Shaping a minibinder for a Bacteroidota LptE protein

The target is an LptE family protein from Bacteroidota, and the sequence used here may cover just one domain of it. The binding site is a face of beta strands, bordered by loops rich in charged and polar side chains.

The target sequence: MMTSCQVNYSFTGADTPPDARTVTIDPFENRATLAPPNSAQVFTERLRDLISAQTPLNIAQQDGDLEYAGTITGYDVQPVAIQANETAAMNRLTITVGVVYINNKEPKKNSQFSVSRFADYDSSQDLVSVEDALLQTISDQLAQDIFDRTLGNW

The starting binder, a helical minibinder of 69 residues: DSYYYSEEDLEILELFKELASIAAKARGEKLKELLKFFEDNEPYIAKLPEEIRDWFYILYNYIKRKVNR

Structure prediction before any mutation:
């Protein structure tokens, strides 16, 4: 498969992560007006947990070899799965996060990107009653996307 | 993902990428000068299109945290 000329190849013959040892994950901010107050904290914790669980990197409070900064930019609910009687069967919560990734070992790999994920819930349920679980589920999906784009092996 | 950037927006995003590279490398007095640059220009940042504005606020907050250690 032809990849874009912006994709980096490794000439060592191994598709391994960069030789980085530490990572700093800044507390993400929230700029989405509808997001609950704890949304950025929950997301930040899920990202930090995923990176800690999936890599040998040590969390550094400052000046890590890798750095993640960002903000929640979207938090939206829309009806989905309209039935023949025009009643929505499901609602969709979509969360969007903007990410600044800094690789101090390989500055050419610095990147800025957005990730967006959703979860659907039964329209008979109040958002408040399911929101914490949805936030965790969506945050895990967003964290996985961020991991794949920055530390993923291709 | 659902939005397309205009050519003007792409130019501003290239400036953002340059500033991000500078911010990542900056230390000491250079970092403080960069923070002052963002503080002085916040009124202009606030007028940027929302999607682009959020990028600059991410970088501004990153710089603030880096200075305030």
């Amino acid at each position: 498969m032809m990849t874009s000329c912006q994709v980096n190849y490794s000439f060592t013959g191994a598709d391994t992560p960069p030789d980085a040892r530490t990572v700093t994950i800044d507390p993400f901010e929230n700029r989405a007006t509808l997001a609950p107050p704890n949304s950025a904290q929950v997301f930040t914790e899920r990202l930090r947990d995923l990176i800690s669980a999936q890599t040998p990197l040590n969390i550094a409070q400052q000046d890590g070899d890798l750095e993640y900064a960002g903000t929640i930019t979207g938090y939206d609910v829309q009806p989905v799965a309209i039935q023949a009687n025009e009643t929505a069967a499901m609602n969709r919560l979509t969360i969007t996060v903007g990410v600044v990734y800094i690789n101090n070992k390989e500055p050419k790999k610095n990147s800025q990107f957005s990730v967006s994920r959703f979860a659907d819930y039964d329209s008979s349920q109040d958002l408040v009653s399911v929101e914490d679980a949805l936030l965790q589920t969506i945050s895990d999906q967003l964290a996985q996307d961020i991991f794949d784009r920055t530390l993923g092996n291709w | 993902d659902s939005y397309y950037y205009s050519e003007e927006d792409l130019e501003i995003l290239e400036l953002f990428k340059e500033l991000a590279s500078i911010a990542a490398k900056a230390r000491g007095e250079k970092l403080k000068e960069l923070l002052k640059f963002f503080e002085d220009n916040e009124p202009y940042i606030a007028k940027l299109p929302e999607e682009i504005r959020d990028w600059f606020y991410i970088l501004y907050n990153y710089i603030k945290r880096k200075v305030n250690r």

At the outset, the binder's third helix makes most of the contact. Its W55 and I58 lie on the strands around the target's G98 and V100. Its D54 and Y57 meet the target's R31, Y62 hydrogen-bonds to the target's E67, and R65 and the terminal R69 reach the loops holding D26 and D63. From the first helix, F16 and A24 touch the target's Q112 and I102, respectively.

Every structure and effect described here is computed, and none has been confirmed by experiment. Each step alters the current lead, meaning the best design so far, and is compared with it. Substitutions always refer to the binder.

Step 1. The A24L + R65F variant is predicted to bind far less strongly than the starting design. In the original, A24 sits against the target's I102 and R65 lies along its D26 and P27. The variant cannot be placed on the target with confidence, so there are no new contacts to read. Leucine may crowd I102, or phenylalanine may suit an acidic loop poorly, but the two effects cannot be separated.

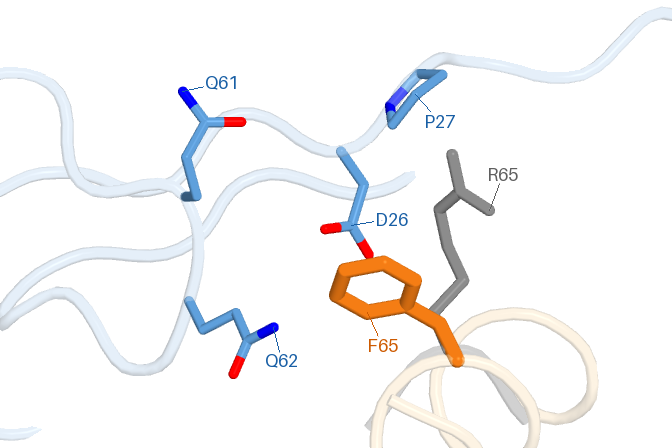
R65F near the target's D26, P27 and Q62, with the variant laid onto the earlier design's pose, the old side chain in gray, the new one in orange and target residues in blue. These views use one predicted model apiece and draw its polar contacts as dashes; the description keeps to bonds found in a majority of the models.

Step 2. Given R65V + R69G, predicted binding drops. Valine only grazes the target's D26 and P27, while glycine gives up R69's hydrogen bond to Q62 and salt bridge with D63. The binder's D54 also loses its salt bridge with R31. Stripping long, positive side chains from beside acidic loops is a plausible cause, and the starting design stays in front.

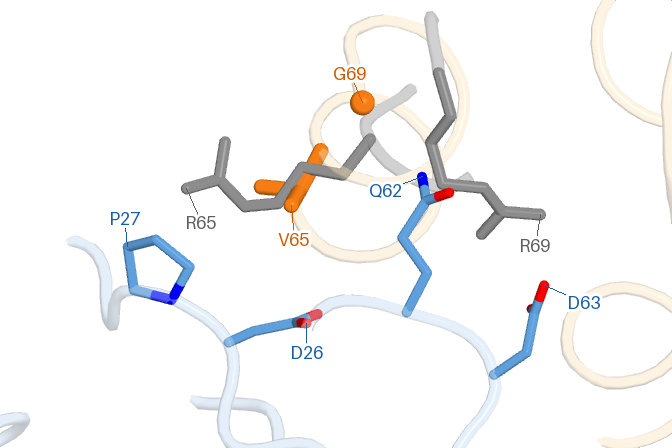
R65V + R69G with the target's D26, P27, Q62 and D63.

Step 3. The F16Y + Y57N variant binds much less tightly in the model. Tyrosine at 16, in the first helix, rests on the target's Q112 as phenylalanine did. Asparagine at 57, in the third, no longer holds on to R31. That lost contact is the obvious suspect, although the added hydroxyl at 16 could carry its own cost.

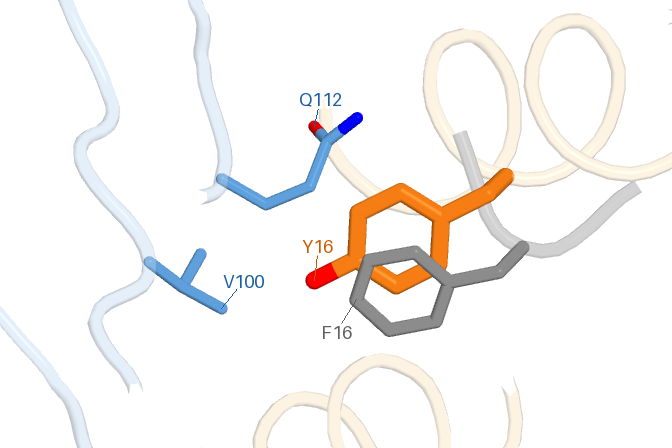
F16Y with the target's V100 and Q112.

Step 4. With F16L, the binder is expected to bind more strongly, and this variant becomes the current lead. Leucine itself makes no steady contact where phenylalanine touched the target's Q112. Its neighbors take over: the binder's K17 and A20 now meet Q112, and S21 hydrogen-bonds to N110, though I58 slips off A69 and G70. The smaller side chain probably lets the first helix settle more snugly against the target. A substitution can help through the contacts it allows other residues to make.

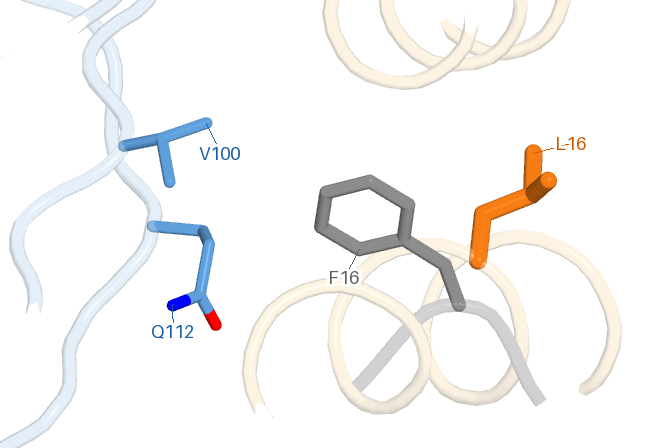
F16L with the target's V100 and Q112.

Step 5. Modelled binding falls sharply with K17T + A20V. Both original residues lean on the target's Q112. Threonine hardly reaches it, and valine sits on V100 instead. The third helix is affected too, as I58 leaves T73 and R65 loses a hydrogen bond to the backbone of P27. Both newcomers branch close to the backbone, which helices tend to dislike, and valine may also be too bulky here.

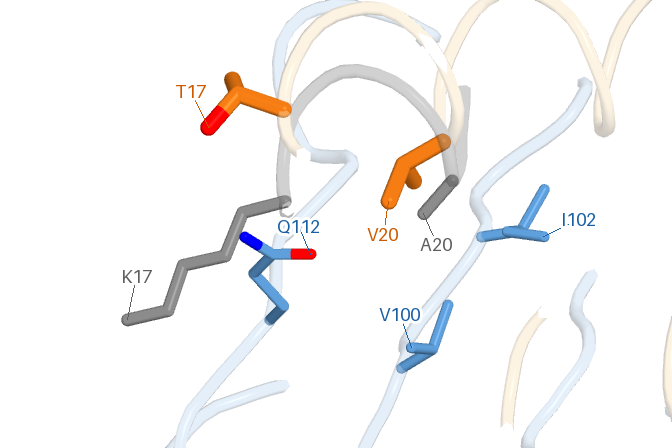
K17T + A20V with the target's V100, I102 and Q112.

Step 6. For I58M + L59I, the prediction is a far looser complex than the current lead's. I58 sits over the target's T73 and G98, and methionine spreads across G70, T71, G98, V99 and V100, while the binder's W55 loses G98. Position 59 just brushes V100 either way. The broader contact does not explain the decline. Perhaps flexible methionine fits this flat patch less well, or isoleucine at 59 disturbs the binder's own packing.

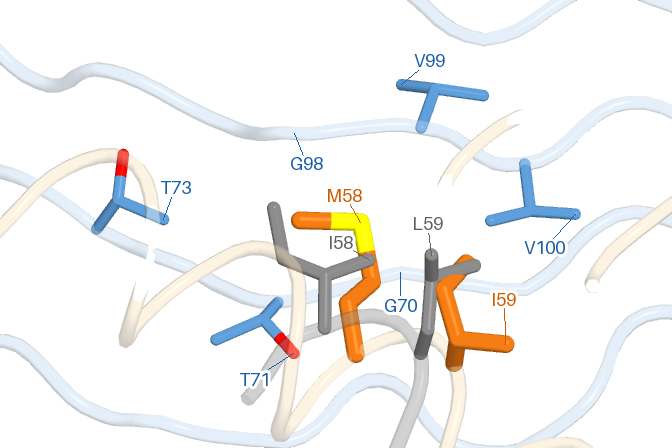
I58M + L59I with the target's G70, T71, T73, G98, V99 and V100.

Step 7. The D54V + W55L variant appears, by prediction, to bind about as strongly as the current lead, and is not adopted. Valine keeps the contact with the target's T73 but cannot form the salt bridge with R31. Leucine retains only Q112 from the tryptophan's spread over G98, V99, Q112 and F113. Meanwhile the binder's I58 shifts onto A69, G70 and T71, which may compensate. Prominent as they look, D54 and W55 can be replaced, at least together.

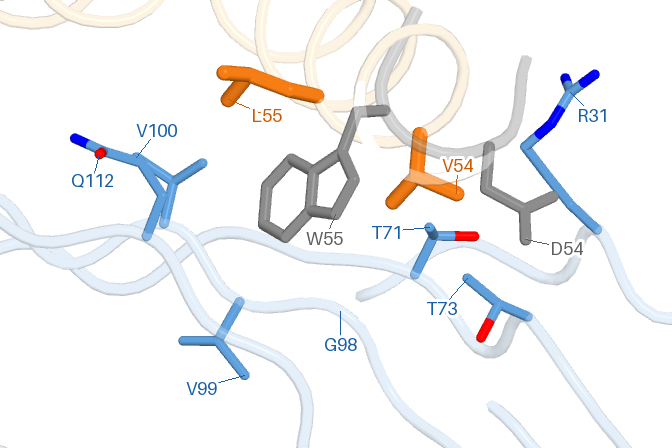
D54V + W55L with the target's R31, T73, G98, V99 and Q112.

Step 8. Given R65H, computed binding stays level, so the current lead keeps its arginine. That residue lies on the target's D26 and P27, hydrogen-bonds to the P27 backbone and forms a salt bridge with E29. Histidine still touches D26 and hydrogen-bonds to E29. This suggests that a polar side chain able to donate a hydrogen bond can serve the acidic loop without a full positive charge.

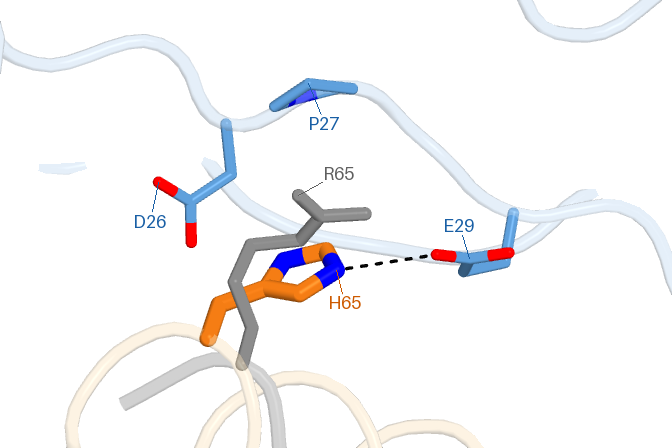
R65H with the target's D26, P27 and E29.

Step 9. The S21K + R69L variant is modelled as binding much less tightly. Lysine loses serine's hydrogen bond to the target's N110 and finds no lasting replacement. Leucine stays against Q62 but forfeits R69's salt bridges with D26 and D63. The binder's A20 also leaves Q112. Polar links disappear from both helices' sides of the interface at once, so neither substitution can take the blame alone.

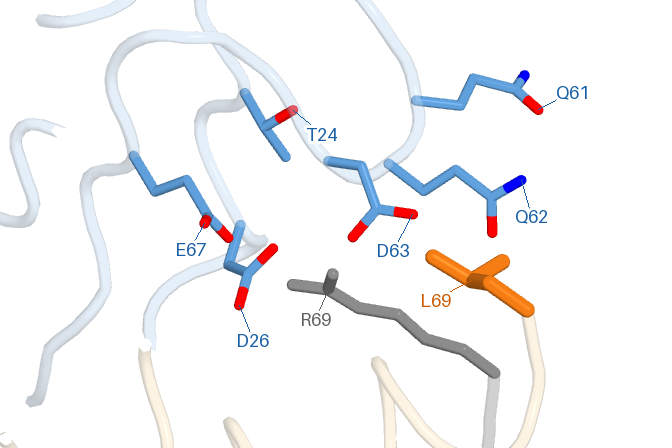
R69L with the target's D26, Q62 and D63.

Step 10. With A20M alone, the binder is predicted to bind far less strongly. Alanine touches the target's Q112, whereas methionine reaches V100, N110, S111 and Q112. Its neighbors pay for this: K17 comes off Q112 and S21 loses its hydrogen bond to N110. The long side chain likely acts as a wedge under the first helix. Along with the valine of step 5, this argues for keeping position 20 small.

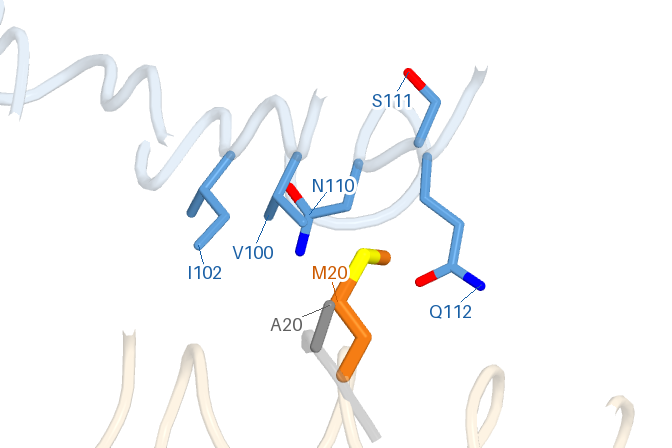
A20M with the target's V100, N110, S111 and Q112.

Step 11. Predicted binding declines with K64E. Neither lysine nor glutamate at this third-helix position makes steady contact with the target, so the contacts offer no explanation. Reversing the charge might affect the binder's own stability or its longer-range attraction to the acidic loops.

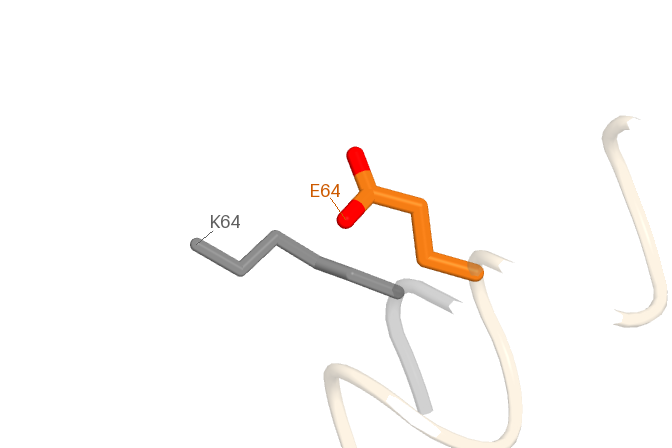
K64E, with no target residue close enough to be drawn.

Step 12. For K17D + R65E, the model gives much looser binding than for the current lead. Aspartate scarcely meets the target's Q112, where lysine lay. Glutamate at 65 only skims D26 and P27, losing both the backbone hydrogen bond and the salt bridge with E29. The binder's D54 also parts from R31. Repulsion from the target's D26 and E29 is a likely contributor, though the short aspartate at 17 may share the cost.

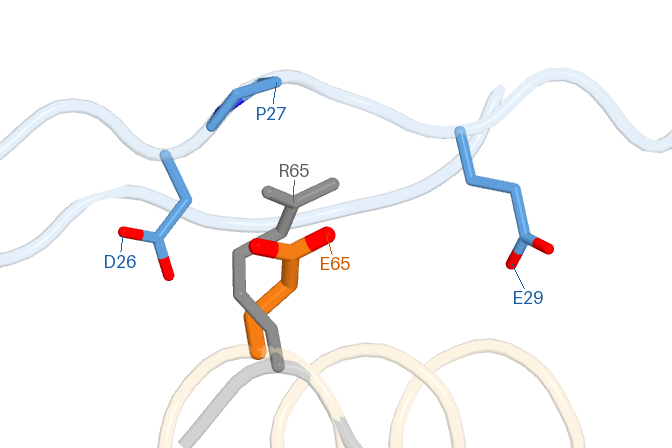
R65E with the target's D26, P27 and E29.

Step 13. The S21T + R27E variant is expected to bind less strongly. Threonine preserves the hydrogen bond to the target's N110, and the binder's N61 gains one to T71. In the loop after the first helix, R27 only glances off the target's D63, and glutamate makes no steady contact. These changes say little about the loss. A negative charge near D63, or threonine's extra methyl group, could be responsible.

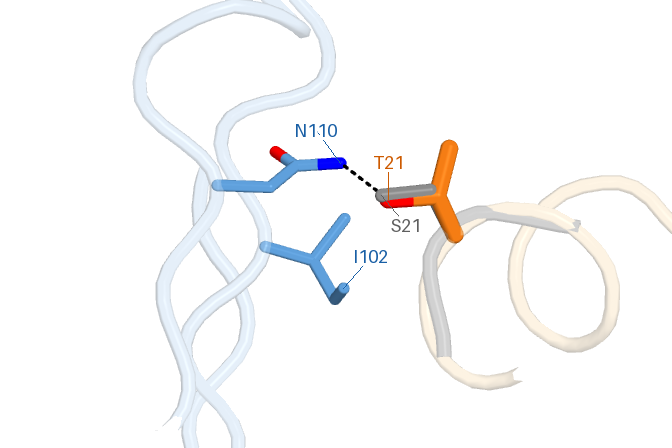
S21T with the target's I102 and N110.

Step 14. Given A24P, modelled binding drops steeply. Proline touches the target's I102 just as alanine does, but K17 loses Q112, S21 loses N110 and R65 loses D26. Proline cannot donate the backbone hydrogen bond that a helix needs, so it probably distorts the first helix and moves its other residues out of place.

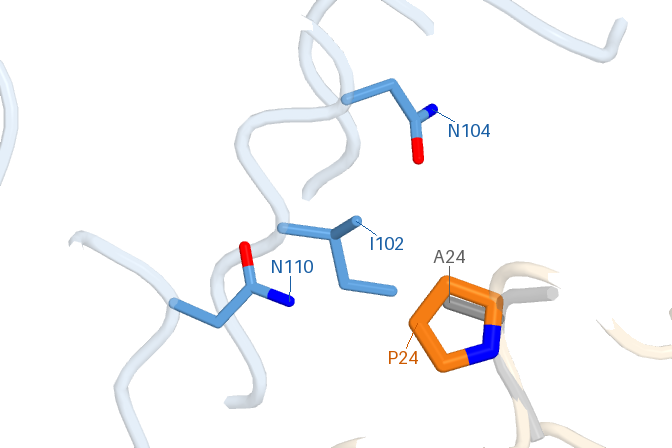
A24P with the target's I102, N104 and N110.

Step 15. The Y57E + Y62K variant binds more tightly in the prediction and takes over as the current lead, retaining L16. Y57 simply rested against the target's R31, and glutamate adds a salt bridge to that contact. Y62 hydrogen-bonded to E67 and touched A69, whereas lysine forms salt bridges with D26 and E67 and lies on I102. The first helix adjusts as well: L13 and K17 gain hydrogen bonds involving backbone atoms with Q112 and N110, respectively, and L16 replaces K17 and A20 against Q112. Each new side chain faces an opposite charge, which likely explains the gain, but the credit belongs to the pair.

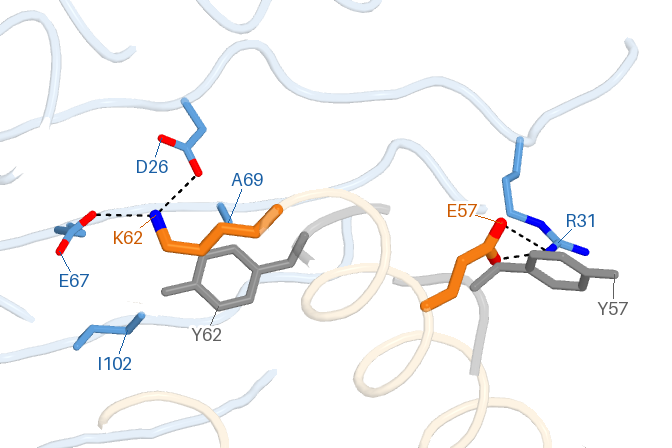
Y57E + Y62K with the target's D26, R31, E67, A69 and I102.

Step 16. With K17Q + R69Q, predicted binding is about as strong as the current lead's, and the pair is not carried forward. Glutamine at 17 keeps lysine's contacts with the target's N110 and adds a hydrogen bond to Q112, while L13 loses its own. Glutamine at 69 gives up the hydrogen bond to Q62 and the salt bridge with D63. Either gains and losses cancel, or the terminal arginine matters less than its contacts imply.

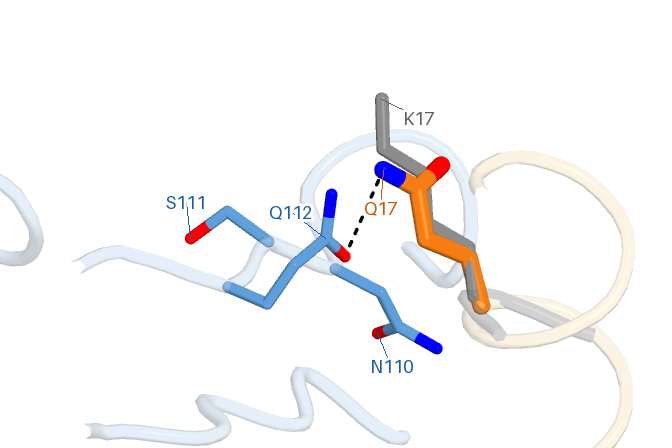
K17Q with the target's N110, S111 and Q112.

Step 17. Computed binding weakens with D1E + K17F. Position 1 has no steady contact with the target before or after. Phenylalanine keeps the packing and backbone hydrogen bond with N110, but the binder's L13 and L16 lose their links to Q112, and R65 comes off D26. A rigid ring may fit this polar edge less comfortably than flexible lysine, though it is not tested alone.

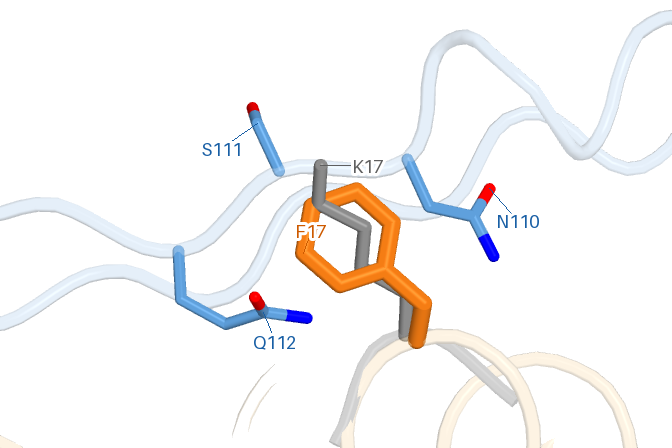
K17F with the target's N110, S111 and Q112.

Step 18. The A24S + R69G variant is modelled as binding about as tightly as the current lead, which stays in place. Serine remains against the target's I102 and adds hydrogen bonds to E67 and N104. Glycine loses R69's hold on Q62 and D63. Serine is evidently small enough to fit, and its new bonds may offset the missing arginine.

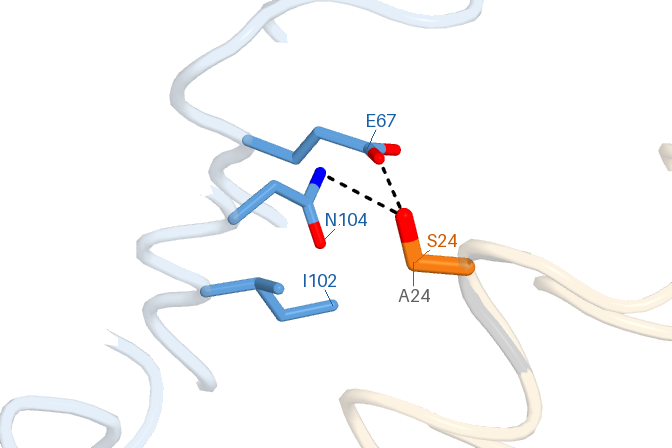
A24S with the target's E67, I102 and N104.

The best design overall is the one from step 15, carrying F16L + Y57E + Y62K. It is predicted to bind far better than the starting design, with a confidently modelled interface.

Its sequence: DSYYYSEEDLEILELLKELASIAAKARGEKLKELLKFFEDNEPYIAKLPEEIRDWFEILYNKIKRKVNR

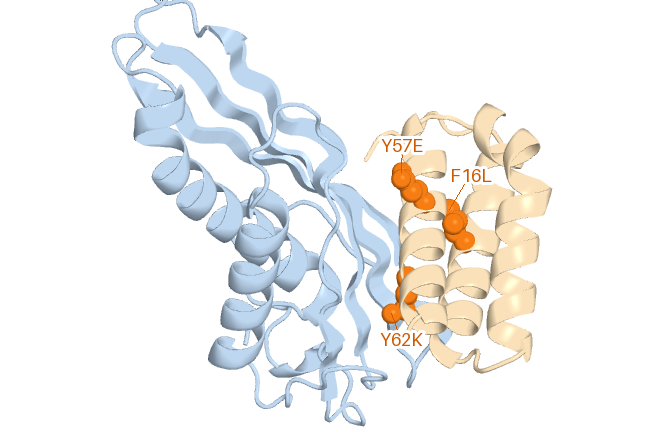
The whole final complex, with the target in pale blue, the binder in pale orange and the side chains that differ from the start as orange spheres.

So what does this target want? Along the binder's first helix, the predictions favor a close fit to the target's I102, N110 and Q112. That means leucine over phenylalanine at 16, alanine at 20, serine at 21 to hydrogen-bond with N110, and a small residue at 24. Position 17 does best in designs with a long polar side chain, lysine or glutamine.

Along the third helix, the predictions favor a hydrophobic center flanked by matching charges. I58 covers the strands around the target's G70 and G98. Glutamate at 57 faces R31, lysine at 62 faces D26 and E67, and arginine or histidine at 65 meets D26 and E29. The binder's D54, W55 and R69 also contribute contacts, but each can be replaced in some pairings with little predicted change.

The predictions argue against bulk at 20, proline at 24 and glutamate at 64. With less certainty, since these changes come in pairs, they also disfavor methionine at 58, acidic residues at 17, 27 or 65, and hydrophobic residues at 65. Above all, they favor side chains that leave their neighbors well seated over ones that simply touch more of the target.